Designing a nanobody against the HrpB C-terminal domain

The nanobody covers a patch of strands, loops and helix on a bacterial protein containing the C-terminal domain of the ATP-dependent RNA helicase HrpB. All structures and outcomes here are computed, and none has been tested experimentally.

Target: MCEGRRSFAELREAARAGELVEWLRGRLTPEQSRVLARMAPERVALARGRQARVRYEAGKTPHVASRLQDFFGMREGPKVAGGRVRVVLQLLAPNQRPVQVTTDLAGFWSRHYPRVRRELGRRYPRHAWPEDPLAGLKE

Starting nanobody: QVQLVESGGGLVQPGGRLRLSCAASGFKRKPDFMQWYRQSPGTERELVAAINEYLGFLDYGDSVKGRFTISRDNAKTTVYLEMNSLKPEDTATYYCSAYDDGRLYWGRGTQVTVSS

Numbering runs sequentially along each chain, without an antibody scheme. Each step edits the reference, the best nanobody so far, and is compared with it.

Step 1. Binder Asp32 forms a salt bridge with target Arg97, and Leu58 grazes target His112. What does Asp32→Phe/Leu58→Phe do?

Prediction: Affinity is much lower, and no reliable binding arrangement emerges. Phenylalanine cannot pair with arginine's charge, which may contribute.

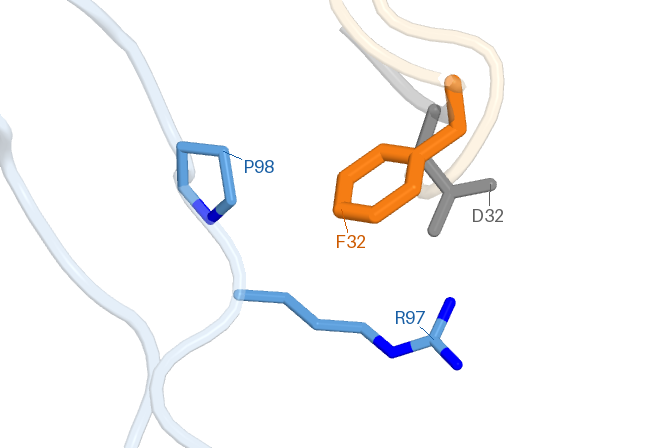
Asp32→Phe beside target Arg97 and Pro98, with the old side chain gray, the new one orange and target residues blue. Each close-up shows one of several predicted models, with close polar atoms joined by dashes; the text counts only contacts that most of the models share.

Step 2. Binder Phe33 rests on target Pro98, Gln100 and Val101. Tyr54 lies against target Ala93, Arg97 and Arg123, hydrogen-bonding to Asn95 and Arg123. How does Phe33→Ile/Tyr54→Thr fare?

Prediction: Affinity is lower, and the binder's placement is uncertain. Two smaller, branched side chains probably cover less than the rings did.

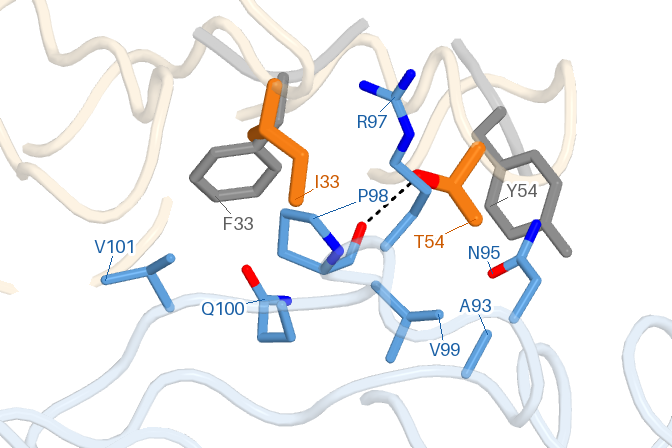
Phe33→Ile/Tyr54→Thr along target Ala93, Asn95 and Arg97 through Val101.

Step 3. Binder Phe33 and Leu104 both touch target Val101. What follows from Phe33→Met/Leu104→Lys?

Prediction: Affinity falls, with no dependable model of the complex. Flexible methionine may replace a flat ring poorly, though lysine could also matter.

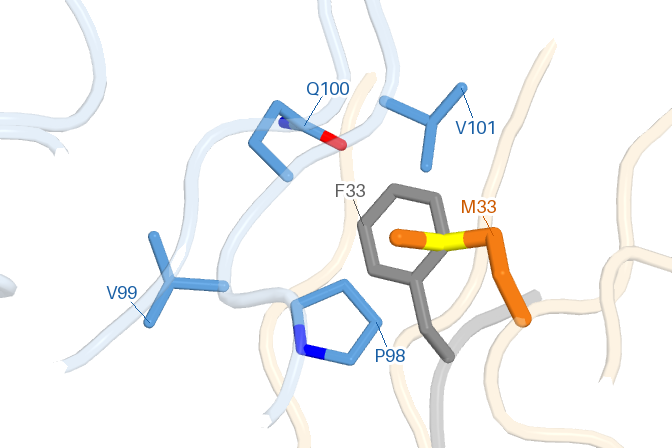
Phe33→Met with target Pro98 through Val101.

Step 4. Binder Ala50 skims target Gln100, while Tyr54 sits between target Arg97 and Arg123. What about Ala50→Val/Tyr54→Ser?

Prediction: Affinity is far lower, and the orientation is unresolved. Serine keeps a hydroxyl but probably lacks the reach to span the site.

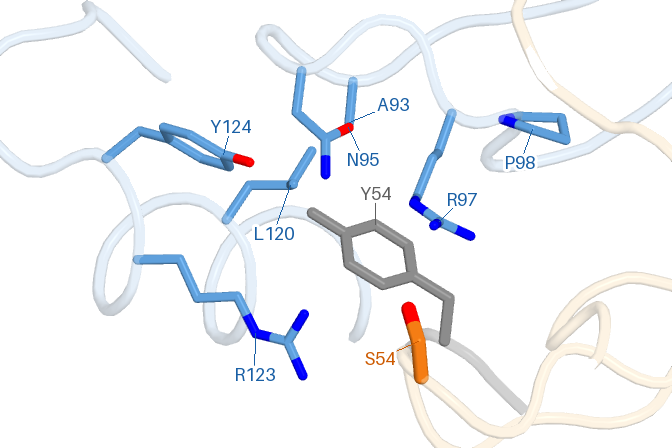
Tyr54→Ser among target Asn95, Arg97, Leu120 and Arg123.

Step 5. Binder Tyr99 hydrogen-bonds to target Gln90 and also contacts Leu92 and Pro98. Leu104 touches target Val101. What does Tyr99→Leu/Leu104→Gln bring?

Prediction: Affinity is higher, and this becomes the reference. Leu99 still meets target Gln90 and Pro98, and the Gln104 backbone bonds to target Lys60. Binder Tyr54 gains a bond to target Tyr124, although two salt bridges to target Arg111 disappear. The hydroxyl at 99 seems dispensable, but neither edit can claim the gain alone.

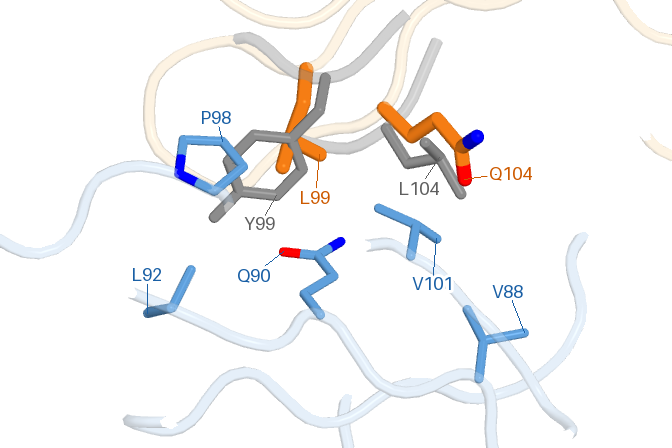
Tyr99→Leu/Leu104→Gln near target Gln90, Leu92, Pro98 and Val101.

Step 6. Binder Asp32 pairs with target Arg97, and Tyr54 hydrogen-bonds to target Asn95 and Tyr124. How does Asp32→Tyr/Tyr54→Phe compare?

Prediction: Affinity drops sharply, leaving no trustworthy arrangement. A ring remains at 54, so the lost charge or the lost hydroxyl may be responsible.

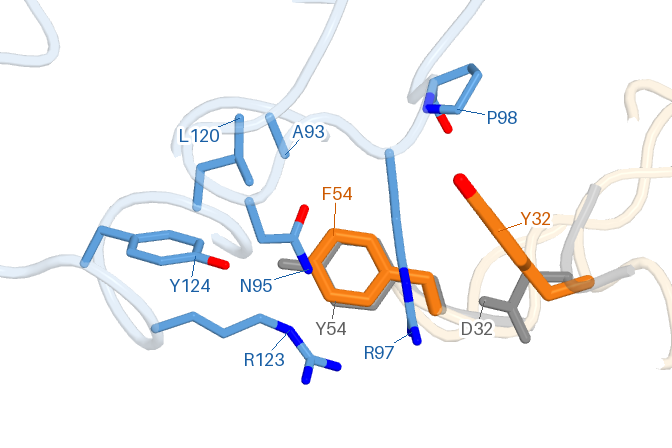
Asp32→Tyr/Tyr54→Phe around target Asn95, Arg97, Arg123 and Tyr124.

Step 7. Binder Leu99 contacts target Gln90 and Pro98, and Gly102 brushes target His63 and Gln90. What happens with Leu99→Tyr/Gly102→Ser?

Prediction: Affinity is lower. Tyr99 regains its bond to target Gln90 and reaches Val101, while Ser102 only skims target Gln90 and Leu92. The binder shifts, and its Gln104 loses the bond to target Lys60. A buried hydroxyl or a less flexible loop might cause the shift.

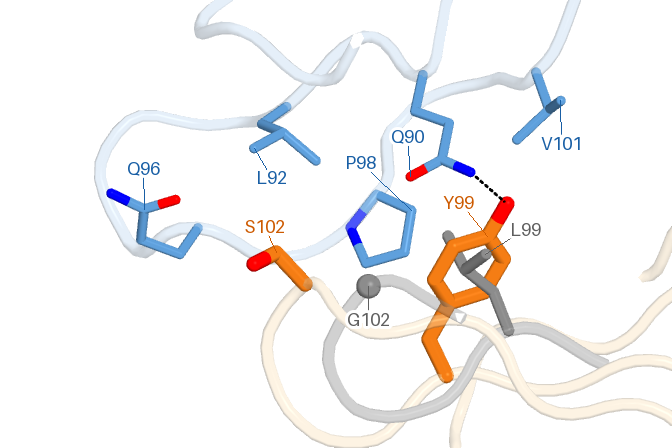
Leu99→Tyr/Gly102→Ser near target Gln90, Leu92, Pro98 and Val101.

Step 8. Binder Asp32 and Tyr54 both engage target Arg97. What is the effect of Asp32→Glu/Tyr54→Asp?

Prediction: Affinity is much lower, with no clear placement. Despite the nearby arginines, negative charge at 54 may not replace a ring's broad contact.

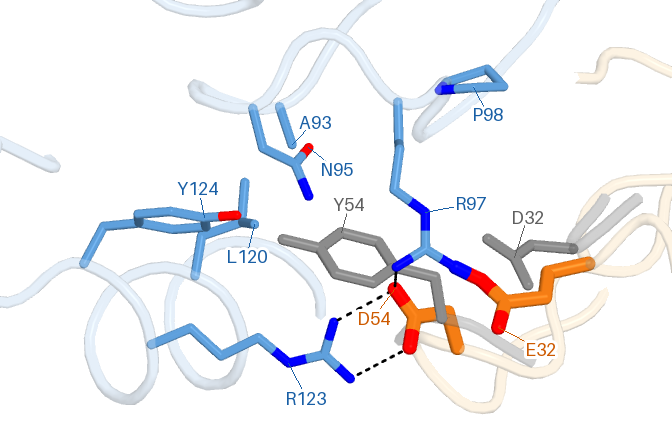
Asp32→Glu/Tyr54→Asp near target Asn95, Arg97 and Arg123.

Step 9. Binder Leu55 nestles against target Val99 and Leu120, and Leu99 against target Gln90 and Pro98. How does Leu55→Arg/Leu99→Met do?

Prediction: Affinity falls steeply, and the modelled complex is unreliable. Arginine likely suits neither the greasy patch nor the positive target residues around it.

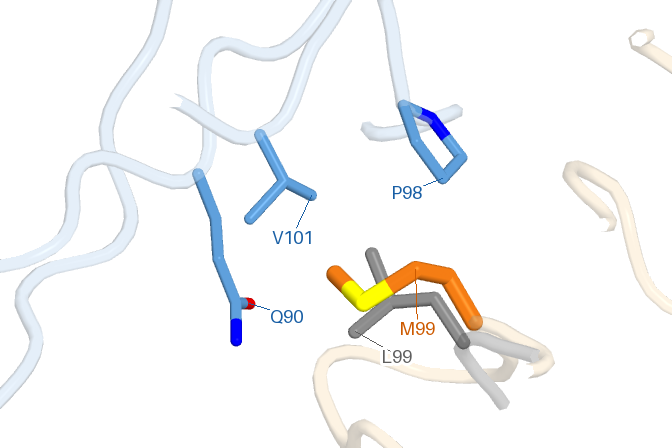
Leu99→Met, laid onto the reference pose, with target Gln90, Pro98 and Val101.

Step 10. Binder Asp32 still pairs with target Arg97, and Tyr54 touches target Ala93, Arg97 and Arg123. What comes of Asp32→Glu/Tyr54→Ile?

Prediction: Affinity is far lower, and no convincing orientation appears. Hydrophobicity alone may be insufficient at 54, though the longer acid at 32 could also be responsible.

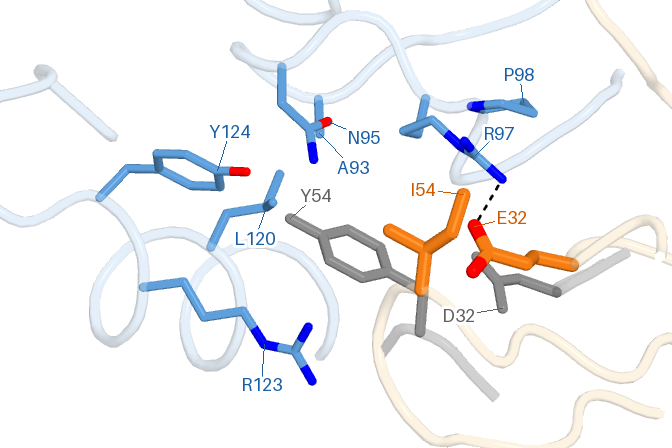
Asp32→Glu/Tyr54→Ile with target Ala93, Arg97, Leu120 and Arg123.

Step 11. Binder Glu53 has no lasting target contact, and Leu99 meets target Gln90 and Pro98. What does Glu53→Asp/Leu99→Phe do?

Prediction: Affinity rises, making this the reference. Asp53 stays clear of the target, while Phe99 additionally reaches target Val101. Binder Gln35 now bonds to that valine's backbone and Glu44 to target Thr61, although the Tyr124 and Lys60 bonds vanish. A ring without a hydroxyl plausibly fits this largely nonpolar spot, but Asp53 may contribute indirectly.

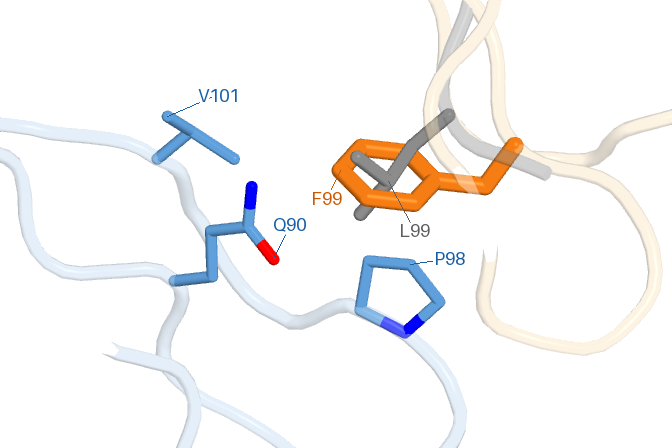
Leu99→Phe with target Gln90, Pro98 and Val101.

Step 12. Neither binder Asp100 nor Gly102 consistently touches the target. How does Asp100→His/Gly102→Lys fare?

Prediction: Affinity is lower. His100 stays out of contact, Lys102 leans on target Gln96, and binder Glu44 loses its bond to target Thr61. Added positive charge may suit this arginine-rich surface poorly.

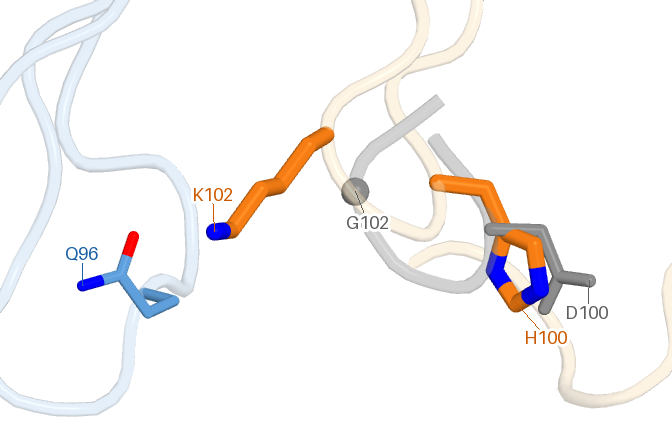
Asp100→His/Gly102→Lys near target Gln96.

Step 13. Binder Tyr54 bonds to target Asn95 and lies against Arg97, Leu120 and Arg123. Leu58 grazes target His112. What follows from Tyr54→Trp/Leu58→Asn?

Prediction: Affinity is higher, and the reference takes both edits. Trp54 keeps the packing, adds target Ala93 and trades the Asn95 bond for one to the Pro98 backbone. Asn58 remains peripheral. The larger ring probably fills the space between the arginines better, though its effect is not isolated.

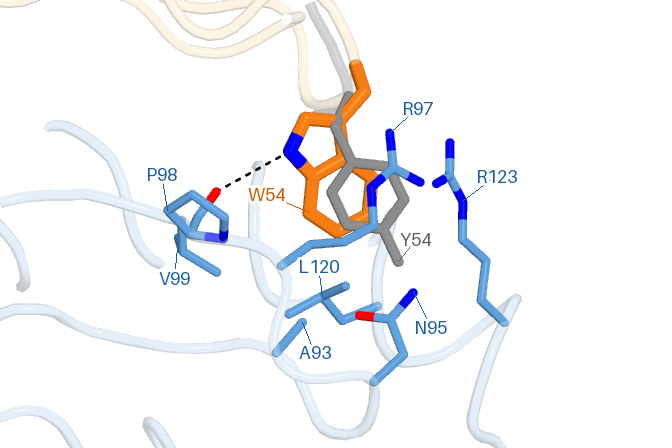
Tyr54→Trp among target Ala93, Arg97, Pro98, Leu120 and Arg123.

Step 14. Binder Asn52 hydrogen-bonds to the backbone of target Val99, while Gly102 makes no regular contact. What about Asn52→Thr/Gly102→Lys?

Prediction: Affinity is much lower, and the binder's position is uncertain. Threonine may fit against the strand less well, and replacing glycine may strain the binder's loop.

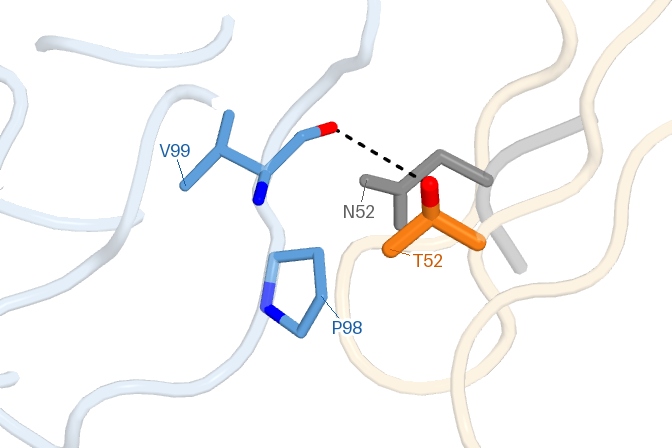
Asn52→Thr beside target Pro98 and Val99.

Step 15. Binder Gln35 and Asn52 bond to the backbone of target Val101 and Val99, respectively. How does Gln35→Asn/Asn52→Thr compare?

Prediction: A large drop in affinity follows. Thr52 keeps its bond, but Asn35 scarcely reaches target Val101. Binder Glu44 loses target Thr61, and Leu55 loses target Leu120. The shorter amide is a likely cause, although threonine also featured in the previous loss.

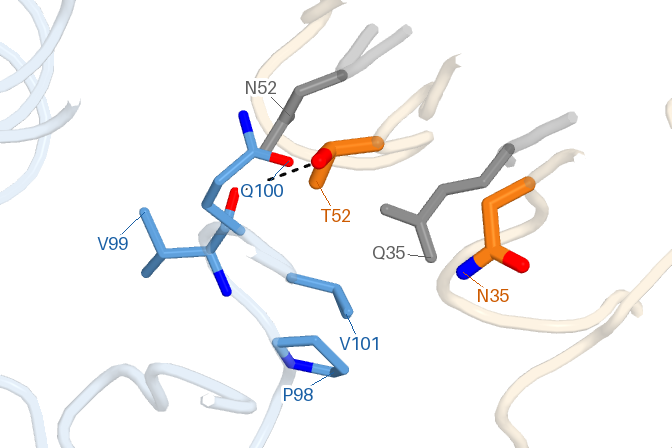
Gln35→Asn/Asn52→Thr along target Pro98 through Val101.

Step 16. Binder Trp54 spans target Ala93, Arg97, Leu120 and Arg123, and Asn58 skims target His112. What does Trp54→Tyr/Asn58→Ser bring?

Prediction: Affinity is lower. Tyr54 retains the hydrogen bonds but packs only against target Arg97, and Ser58 stays marginal. Binder Gln35 also loses its backbone bond. The result fits a preference for the larger ring.

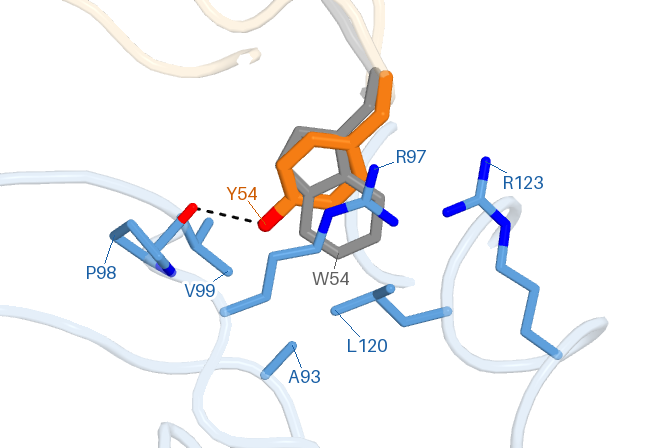
Trp54→Tyr among target Ala93, Arg97, Leu120 and Arg123.

Step 17. Binder Phe33 covers target Pro98 through Val101. Asp59 bonds to target Gln100 and His112 and pairs with Arg111. What happens with Phe33→Met/Asp59→Glu?

Prediction: Affinity ends up far lower. Met33 misses both valines, while Glu59 keeps the salt bridge but loses the hydrogen bond to target His112. Binder Gln35 and Glu44 lose their bonds too. Both replacements preserve broad chemistry, so shape and length probably matter.

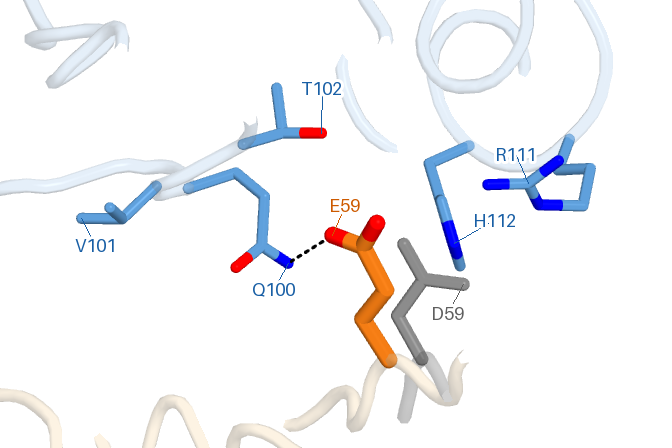
Asp59→Glu near target Gln100, Arg111 and His112.

The best design comes from step 13 and carries Glu53→Asp/Tyr54→Trp/Leu58→Asn/Tyr99→Phe/Leu104→Gln. Its predicted affinity is far higher than the starting nanobody's, with moderate confidence in the modelled interface.

Final nanobody: QVQLVESGGGLVQPGGRLRLSCAASGFKRKPDFMQWYRQSPGTERELVAAINDWLGFNDYGDSVKGRFTISRDNAKTTVYLEMNSLKPEDTATYYCSAFDDGRQYWGRGTQVTVSS

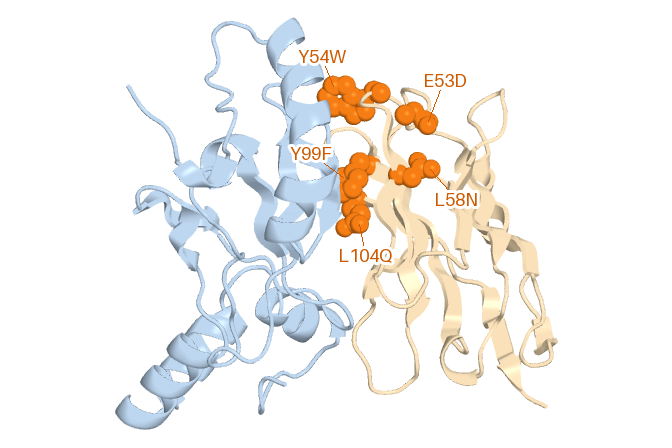
The final complex, with the target pale blue, the binder pale orange and side chains that differ from the start as orange spheres.

The predictions favor aromatic cover for this target: binder Phe33 and Phe99 over the stretch from target Pro98 to Val101, and Trp54 between target Arg97 and Arg123. They also favor keeping the amides Gln35 and Asn52 to bond with the target backbone, the short acids Asp32 and Asp59 opposite target Arg97 and Arg111, and nonpolar Leu55 against target Val99 and Leu120. Binder Phe57, never edited, adds contact with the target helix.

The predictions disfavor nonaromatic residues at binder positions 33 and 54, added positive charge, and replacing Gly102. Because every step pairs two edits, each of these preferences remains an inference.